Mutations in a minibinder designed against a Gelidibacter SgcJ/EcaC family oxidoreductase

Target sequence (possibly a single domain of the protein): MTTPYQKANIPEEIPLLFTKAWNQYNASFIASLFTKDADFVNVTGLRFRNKERIFKAHDYGLKVIFNHSSMKLISTDVKMLSDDIAIVHARTSISEQTDDITERPLAHPRHQQFTFVAQKTDKHWLCCAAHNTEVIEGMETFKRNEDGSYSTVNYKKYGKNKTDS

Starting binder sequence: SDDVSEDDKELIEYFANRMINLGERIKKLSGNGPPSKKLKKIYKRNLEKHLRYFKKKGIPPKYLRRVVKRILKEVGFDDDPDLDIDVEELN

Modelled complex:
């Protein structure tokens, strides 16, 4: 049974519909927001190079990994490049996902900063690109430790006591 | 493999990495000894839920068995009868 999905009439509706589709755990709805050849870069840097790959990645994620999560749209900011092209920035949070070992909700929500590049079609707006960055609060960058691992860095804290870093 | 698309291989590697990381977390919780039967049961349930997804999507069981074998070897859980998974019989 196939149900038509709501389309974006203005660019700022793209993060709203993305959030709605996420909370329905509906990867077809997510994919419907994208052009056929759209790029999606996820939080770990994997690039899904078309609508079908965007569908497959989100179908897996929403059915297995984030299947108890809730996404909240926090803010949207739109920069129009032309009448038909927009950059849409959105801050989201994900909460309530069950931890795999404790089987309880994670204590703190995770935040994302999305950038969507949106194109106007004849009737509505679709994404031709999206990029997801994990927001790590209070941290400005990463450093590579001598054992090859990574640690977060907060330059404000790093500058206070130089012997502690 | 010849029957597994490039995009499916990418997702399966993401799955494998998640399970390796979960296995390392379980080893850390176990300290110097082997994981408890409860922790192994949790790990097995997690492996199975991901495997059910890929099986339902048509990934060949032979391919998934090779991936599971690699995951278990990576975390040091190879040959553990408590973690034996019959991929072909998952529902």

All structures and effects described here were computed, and none was measured.

Step 1. Asp7Ser + Arg18Ile + Lys57Glu altered both contacting helices of the binder. In the first, Asp7 had rested on target Arg53 and Arg18 on target Ile65; in the second, Lys57 had formed a salt bridge with target Asp59, near target Lys63. Predicted stability of the complex was essentially unchanged, and the parent sequence stayed. Ser7 and Ile18 preserved the packing. Glu57 faced the like charge of target Asp59, but relief of repulsion from target Lys63 may have compensated.

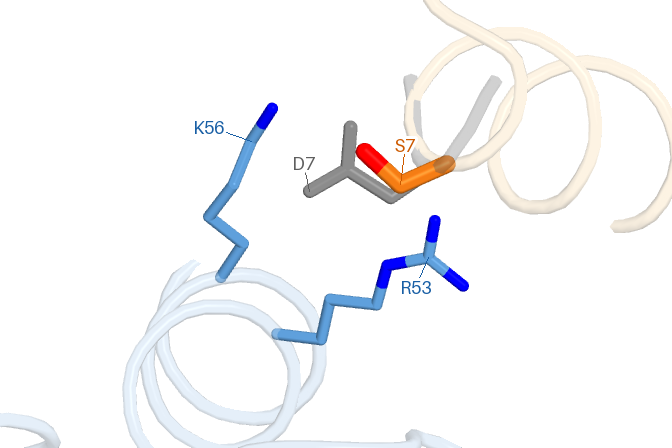
Asp7Ser beside target Arg53 and Lys56, with the old side chain in gray, the new in orange and target residues in blue. Here and below, any dashes link polar atoms that lie close in one sampled model; only those that persist from model to model count as bonds in the text.

Step 2. Phe15Met + Arg18Ile + Ile42Thr replaced residues that had grazed target Tyr60, packed against target Ile65 and brushed target Asp100 and Ile101, respectively. The variant was about as likely to bind, by the model, and was not adopted. Met15 settled against target Tyr60 and Thr42 against target Ile101, while binder Lys49 lost its salt bridge to target Asp100. Ile18 again reached target Ile65, suggesting that an aliphatic side chain sufficed for that contact.

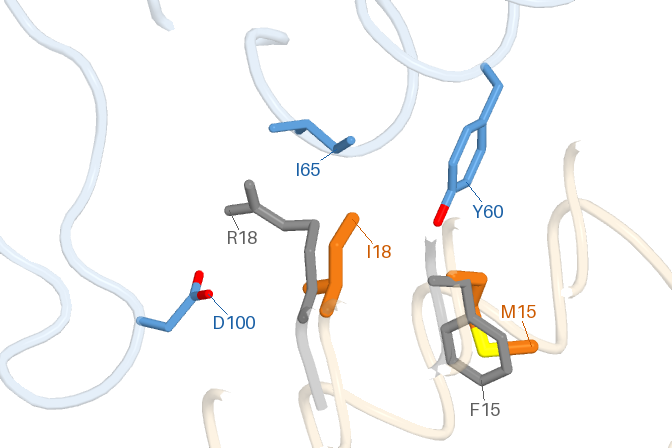
Arg18Ile and Phe15Met with target Tyr60, Ile65 and Asp100.

Step 3. Leu11Val + Tyr14Met changed neighbors on the first helix. Leu11 had lain against target Lys56, Ala57 and Tyr60, and Tyr14 against target Tyr60 and Ile65. The pair was predicted to stabilize the complex and entered the parent sequence. Val11 kept target Lys56 and Tyr60, while Met14 reached target Leu46, Phe48, Ala57 and Tyr60. Binder Glu10 also gained contact with target Phe48. The smaller valine may have left room for flexible methionine to fill this hydrophobic patch, although neither mutation was tested alone.

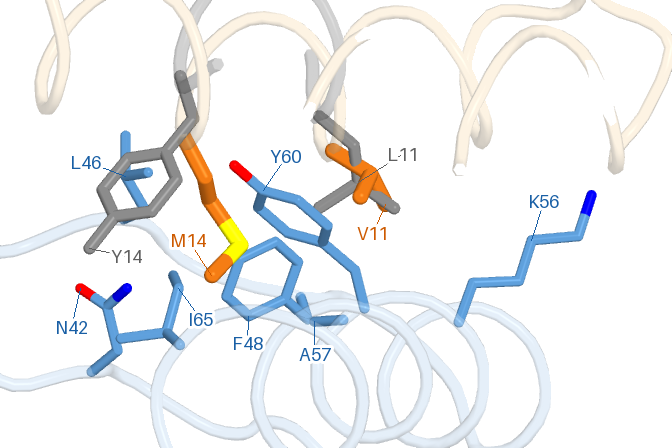
Tyr14Met and Leu11Val among target Leu46, Phe48, Lys56, Ala57 and Tyr60.

Step 4. Leu39His + Phe54Val fell in the second helix, where Leu39 had only skimmed target Ile101 and Phe54 had packed against target Tyr60. The variant was less likely to bind, by the model, and was discarded. Neither new residue held a lasting contact. Valine was probably too short to reach the target ring, though His39 may have shared the cost.

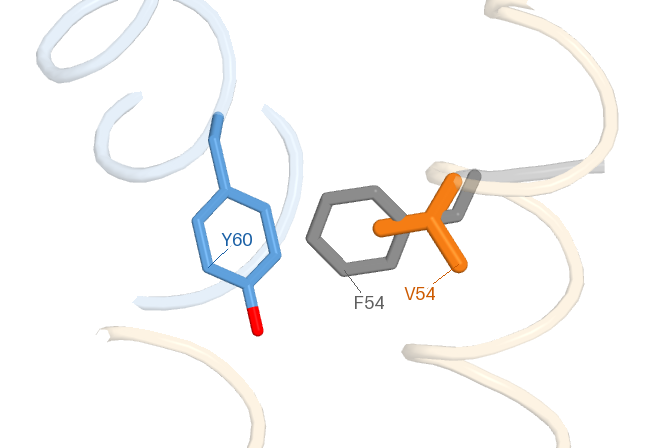
Phe54Val beside target Tyr60.

Step 5. Arg18Asp + Asn46Asp introduced two carboxylates. In the parent sequence, Arg18 had touched target Ile65 and paired with target Asp100, whose backbone was hydrogen-bonded to binder Asn46. A large destabilization of the complex was predicted, and the variant was dropped. Both polar links disappeared, and Asp46 sat close to target Asp100. Added negative charge beside this acidic loop was a likely cause.

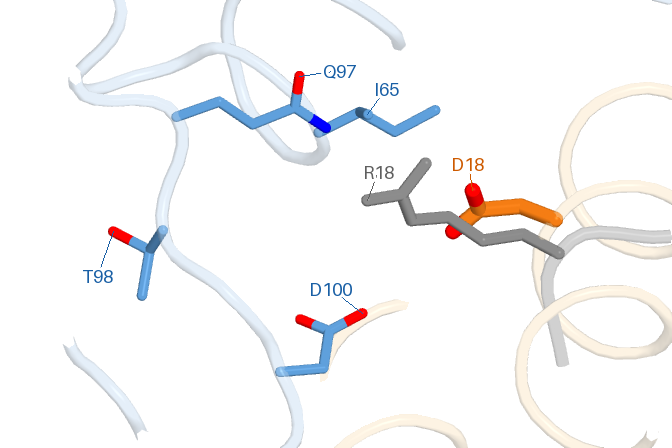
Arg18Asp with target Ile65, Gln97, Thr98 and Asp100.

Step 6. Arg25Met + His50Tyr + Phe54Met affected two regions. Arg25 had paired with target Asp99 and leaned on target Ile101. His50 had hydrogen-bonded to target Tyr60 and touched target Val64, while Phe54 had also packed on that tyrosine. By the model, the variant was far less likely to bind, and it was rejected. No reliable binding geometry emerged, so the lost charge could not be separated from possible crowding by the larger Tyr50.

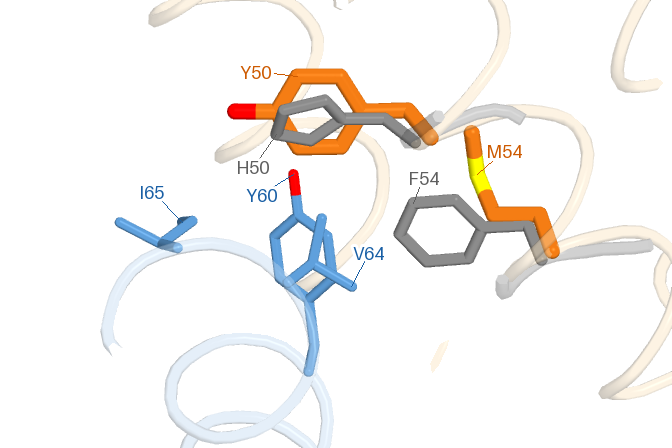
His50Tyr and Phe54Met, overlaid on the earlier pose, with target Tyr60, Val64 and Ile65.

Step 7. Ser5Asn + Arg18His + Tyr53Glu replaced a loop serine that had grazed target Lys56, the arginine contacting target Ile65 and Asp100, and a tyrosine spanning target Asp59, Tyr60, Lys63 and Val64. That tyrosine had also hydrogen-bonded to target Asp59 and the target Tyr60 backbone. The set was predicted to destabilize the complex strongly and was not kept. Asn5 changed little and His18 retained both partners, but Glu53 touched only target Val64. Losing the broad aromatic surface and its hydrogen bonds probably mattered most.

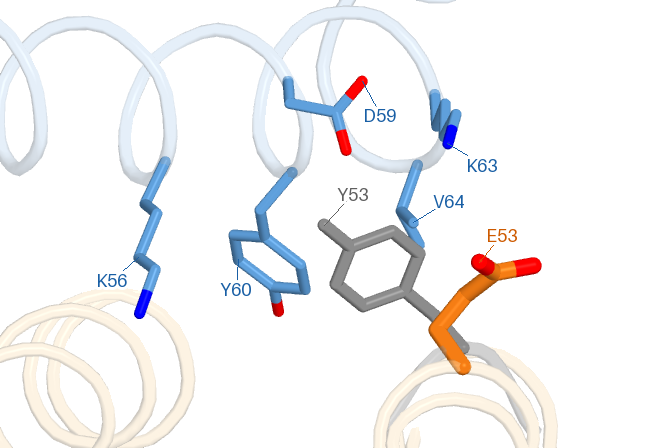
Tyr53Glu with target Asp59, Tyr60, Lys63 and Val64.

Step 8. Val11Tyr + Ile42Val changed residues that had packed against target Lys56 and Tyr60 and against target Ile101, respectively. Binding became much less likely, by the model, and the parent sequence stood. Tyr11 hydrogen-bonded to the backbone of target Arg53 and Ala57, but binder Glu10 and Met14 both lost target Phe48, and Val42 only brushed the acidic loop. The bulky ring may have disrupted neighboring packing worth more than its new bonds.

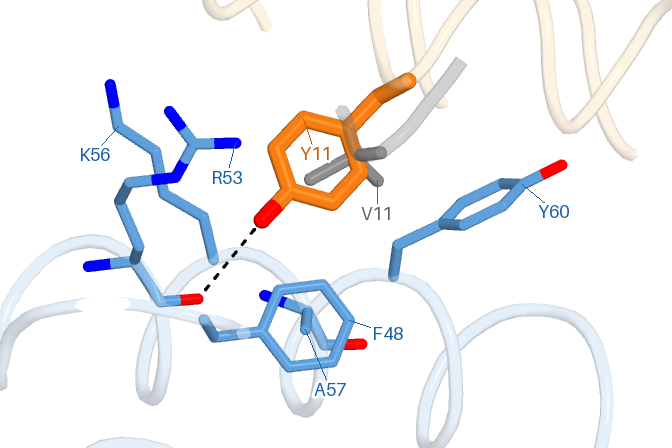
Val11Tyr among target Phe48, Arg53, Lys56, Ala57 and Tyr60.

Step 9. Phe15Gly + Lys57Ala removed a ring that by then rested on target Tyr60 and the lysine paired with target Asp59. The combination was predicted to destabilize the complex and was set aside. Gly15 scarcely reached the target, Ala57 made no stable contact, and binder Met14 lost target Ala57. Since position 57 had tolerated a charge reversal in step 1, lost packing and a glycine-weakened helix seemed the likelier explanation.

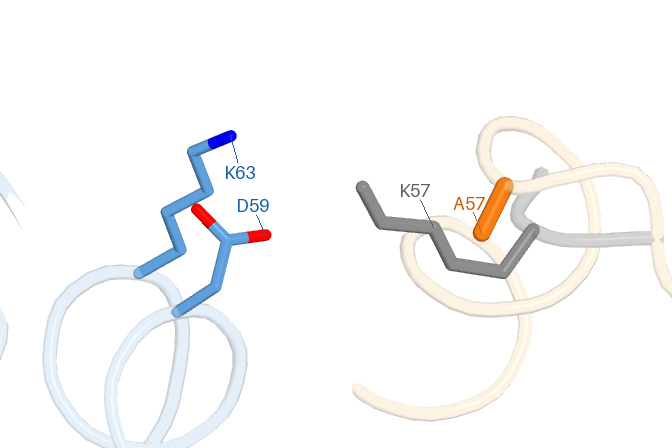
Lys57Ala with target Asp59 and Lys63.

Step 10. Arg18Tyr + Arg25Ser + Tyr53Arg replaced the arginines paired with target Asp100 and Asp99, along with the tyrosine lying across target Asp59, Tyr60, Lys63 and Val64. A severe loss of complex stability was predicted, and the variant was abandoned. It could not be placed on the target with confidence. Removing attachments to both the loop and the helical face may have been too costly, but individual contributions were unresolved.

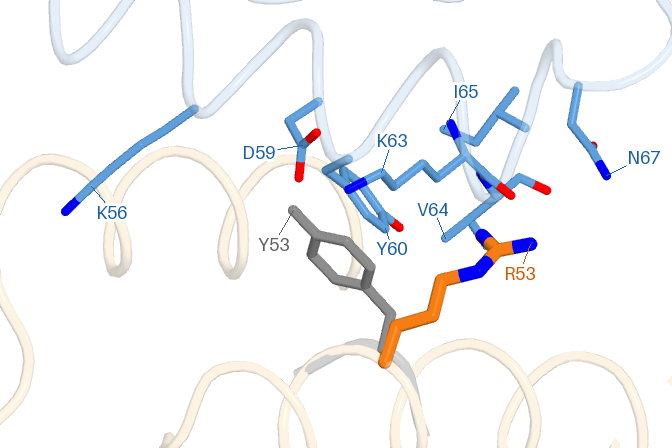
Tyr53Arg, overlaid on the earlier pose, with target Asp59, Tyr60, Lys63 and Val64.

Step 11. Lys49Gly + Lys57Gln exchanged two lysines of the second helix, one packed against target Val64 and the other paired with target Asp59. The variant was far less likely to bind, by the model, and was not retained. Gly49 had no persistent contact, and Gln57 only grazed target Asp59. These small losses did not readily explain so large an effect; glycine may also have loosened the helix carrying binder His50 and Tyr53.

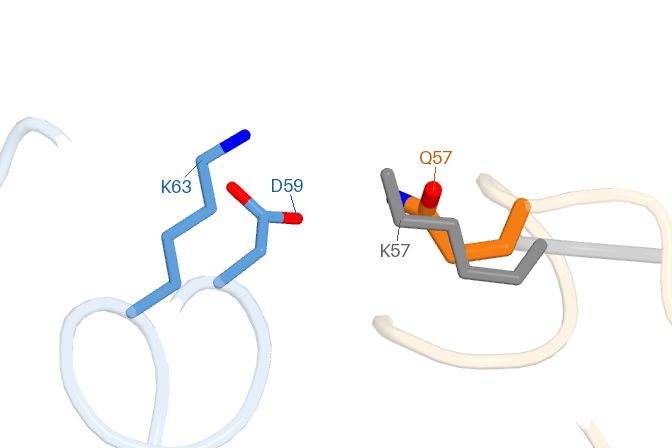
Lys57Gln with target Asp59 and Lys63.

Step 12. Asp7Asn + Phe54Arg + Lys57Ser changed the aspartate paired with target Arg53, the ring against target Tyr60 and the lysine paired with target Asp59. Together they were predicted to destabilize the complex greatly, leaving the parent sequence in place. The binder's position was too uncertain to assign contacts. Positions 7 and 57 had tolerated other substitutions in step 1, which tentatively implicated the charged Arg54 at a hydrophobic site.

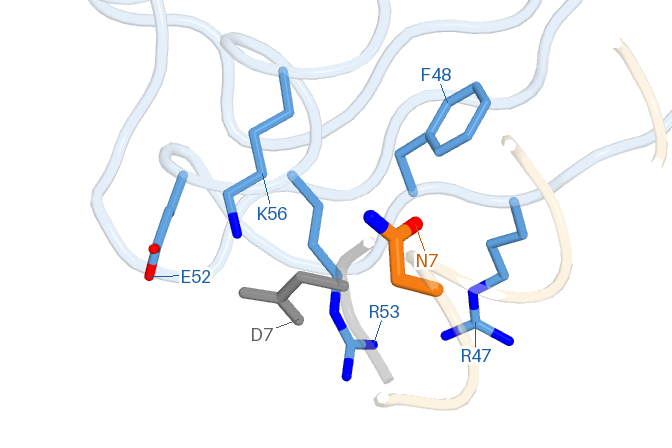
Asp7Asn with target Glu52, Arg53 and Lys56.

Step 13. Phe54Gln + Lys57Asn put neutral amides in place of the residues contacting target Tyr60 and Asp59. The model rated the variant less likely to bind, and it was passed over. Gln54 made only glancing contact, Asn57 made no steady one, and binder His50 no longer packed against target Tyr60. As in step 4, reduced coverage of that ring was a plausible cause.

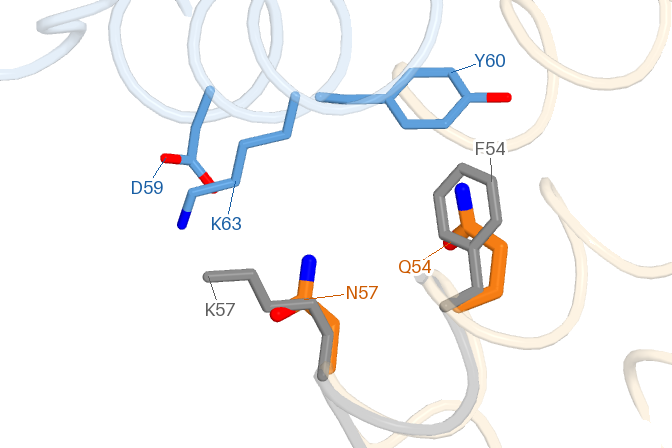
Lys57Asn and Phe54Gln with target Asp59, Tyr60 and Lys63.

Step 14. Asp8Ser + Ile42Met altered a salt bridge to target Lys56 and a hydrophobic contact with target Ile101. The predicted effect on the complex was destabilizing, so neither mutation was kept. Ser8 hardly touched the lysine. Met42 still packed against target Ile101, but binder Leu29 no longer did. Either the missing charge pair or the rearranged packing could have been responsible.

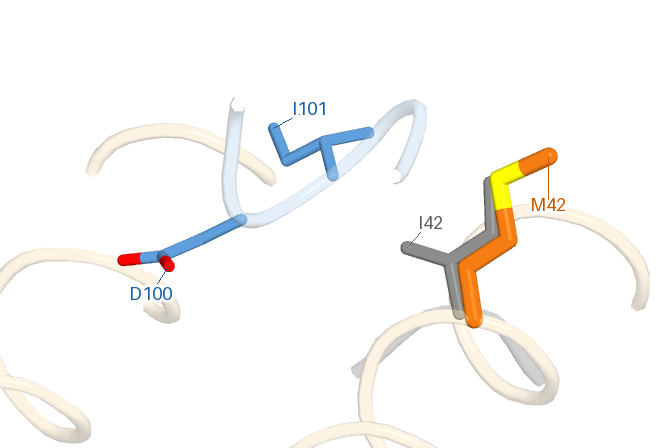
Ile42Met with target Asp100 and Ile101.

Step 15. Leu22Val + Arg45Gly + Tyr53Leu shortened three side chains. Leu22 had packed against target Asp100 and Ile101, Arg45 had paired with target Glu103, and Tyr53 had covered target Asp59, Tyr60, Lys63 and Val64. The variant was much less likely to bind, by the model, and was rejected. It yielded no dependable pose. Leucine could not supply the hydrogen bonds of the tyrosine side chain, although the two mutations facing the loop may have contributed as much.

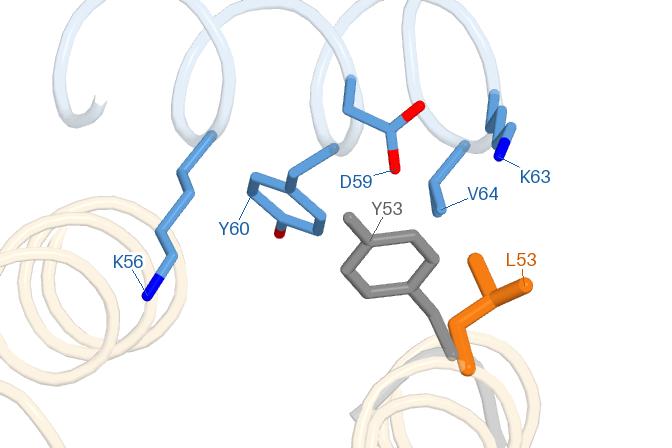
Tyr53Leu, overlaid on the earlier pose, with target Asp59, Tyr60, Lys63 and Val64.

Step 16. Glu6Asp + Phe15Met + Asn46Gln replaced residues that had, respectively, brushed target Arg53, packed against target Tyr60 and hydrogen-bonded to the target Asp100 backbone. The set was predicted to stabilize the complex and became the parent sequence. All three contacts survived, Gln46 added a hydrogen bond to target Glu103, and binder Lys49 gained one to the target Val64 backbone. The longer amide plausibly helped by bridging two loop residues without adding charge, but its effect was not isolated.

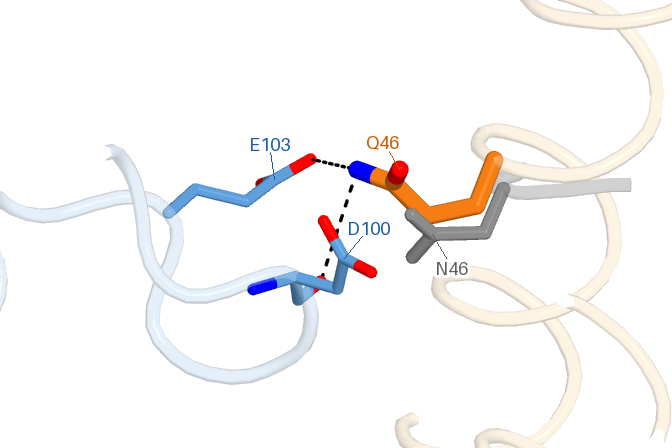
Asn46Gln with target Asp100 and Glu103.

The best design overall carried Glu6Asp + Leu11Val + Tyr14Met + Phe15Met + Asn46Gln. It was more likely to bind than the starting design, by the model, and its interface was predicted with confidence.

Final binder sequence: SDDVSDDDKEVIEMMANRMINLGERIKKLSGNGPPSKKLKKIYKRQLEKHLRYFKKKGIPPKYLRRVVKRILKEVGFDDDPDLDIDVEELN

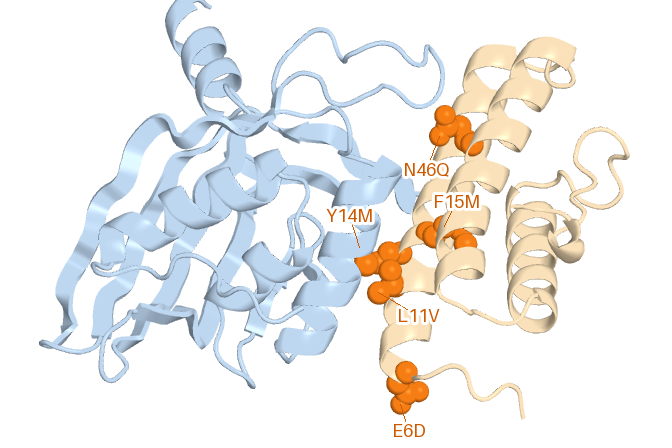
The final complex, with the target in pale blue, the binder in pale orange and side chains differing from the start as orange spheres.

Although every mutation was tested in combination, the predictions favored a largely hydrophobic center around target Tyr60. On the binder, this meant a compact aliphatic residue at 11, methionine at 14 reaching target Leu46 and Phe48, and methionine or phenylalanine at 15. Binder His50, Tyr53 and Phe54 completed this center, and every variant replacing one of them fared worse.

At the target's acidic loop, the predictions favored binder arginines at 25 and 45, a neutral amide at 46, and hydrophobic residues at 22, 26, 29 and 42 around target Ile101. Binder Asp8 complemented target Lys56, while binder positions 7, 18 and 57 tolerated some substitutions. The features to avoid, by the model, were added negative charge near target Asp100, a bulky ring at binder position 11, glycine within the contacting helices, and loss of the aromatic side chains at binder positions 53 and 54.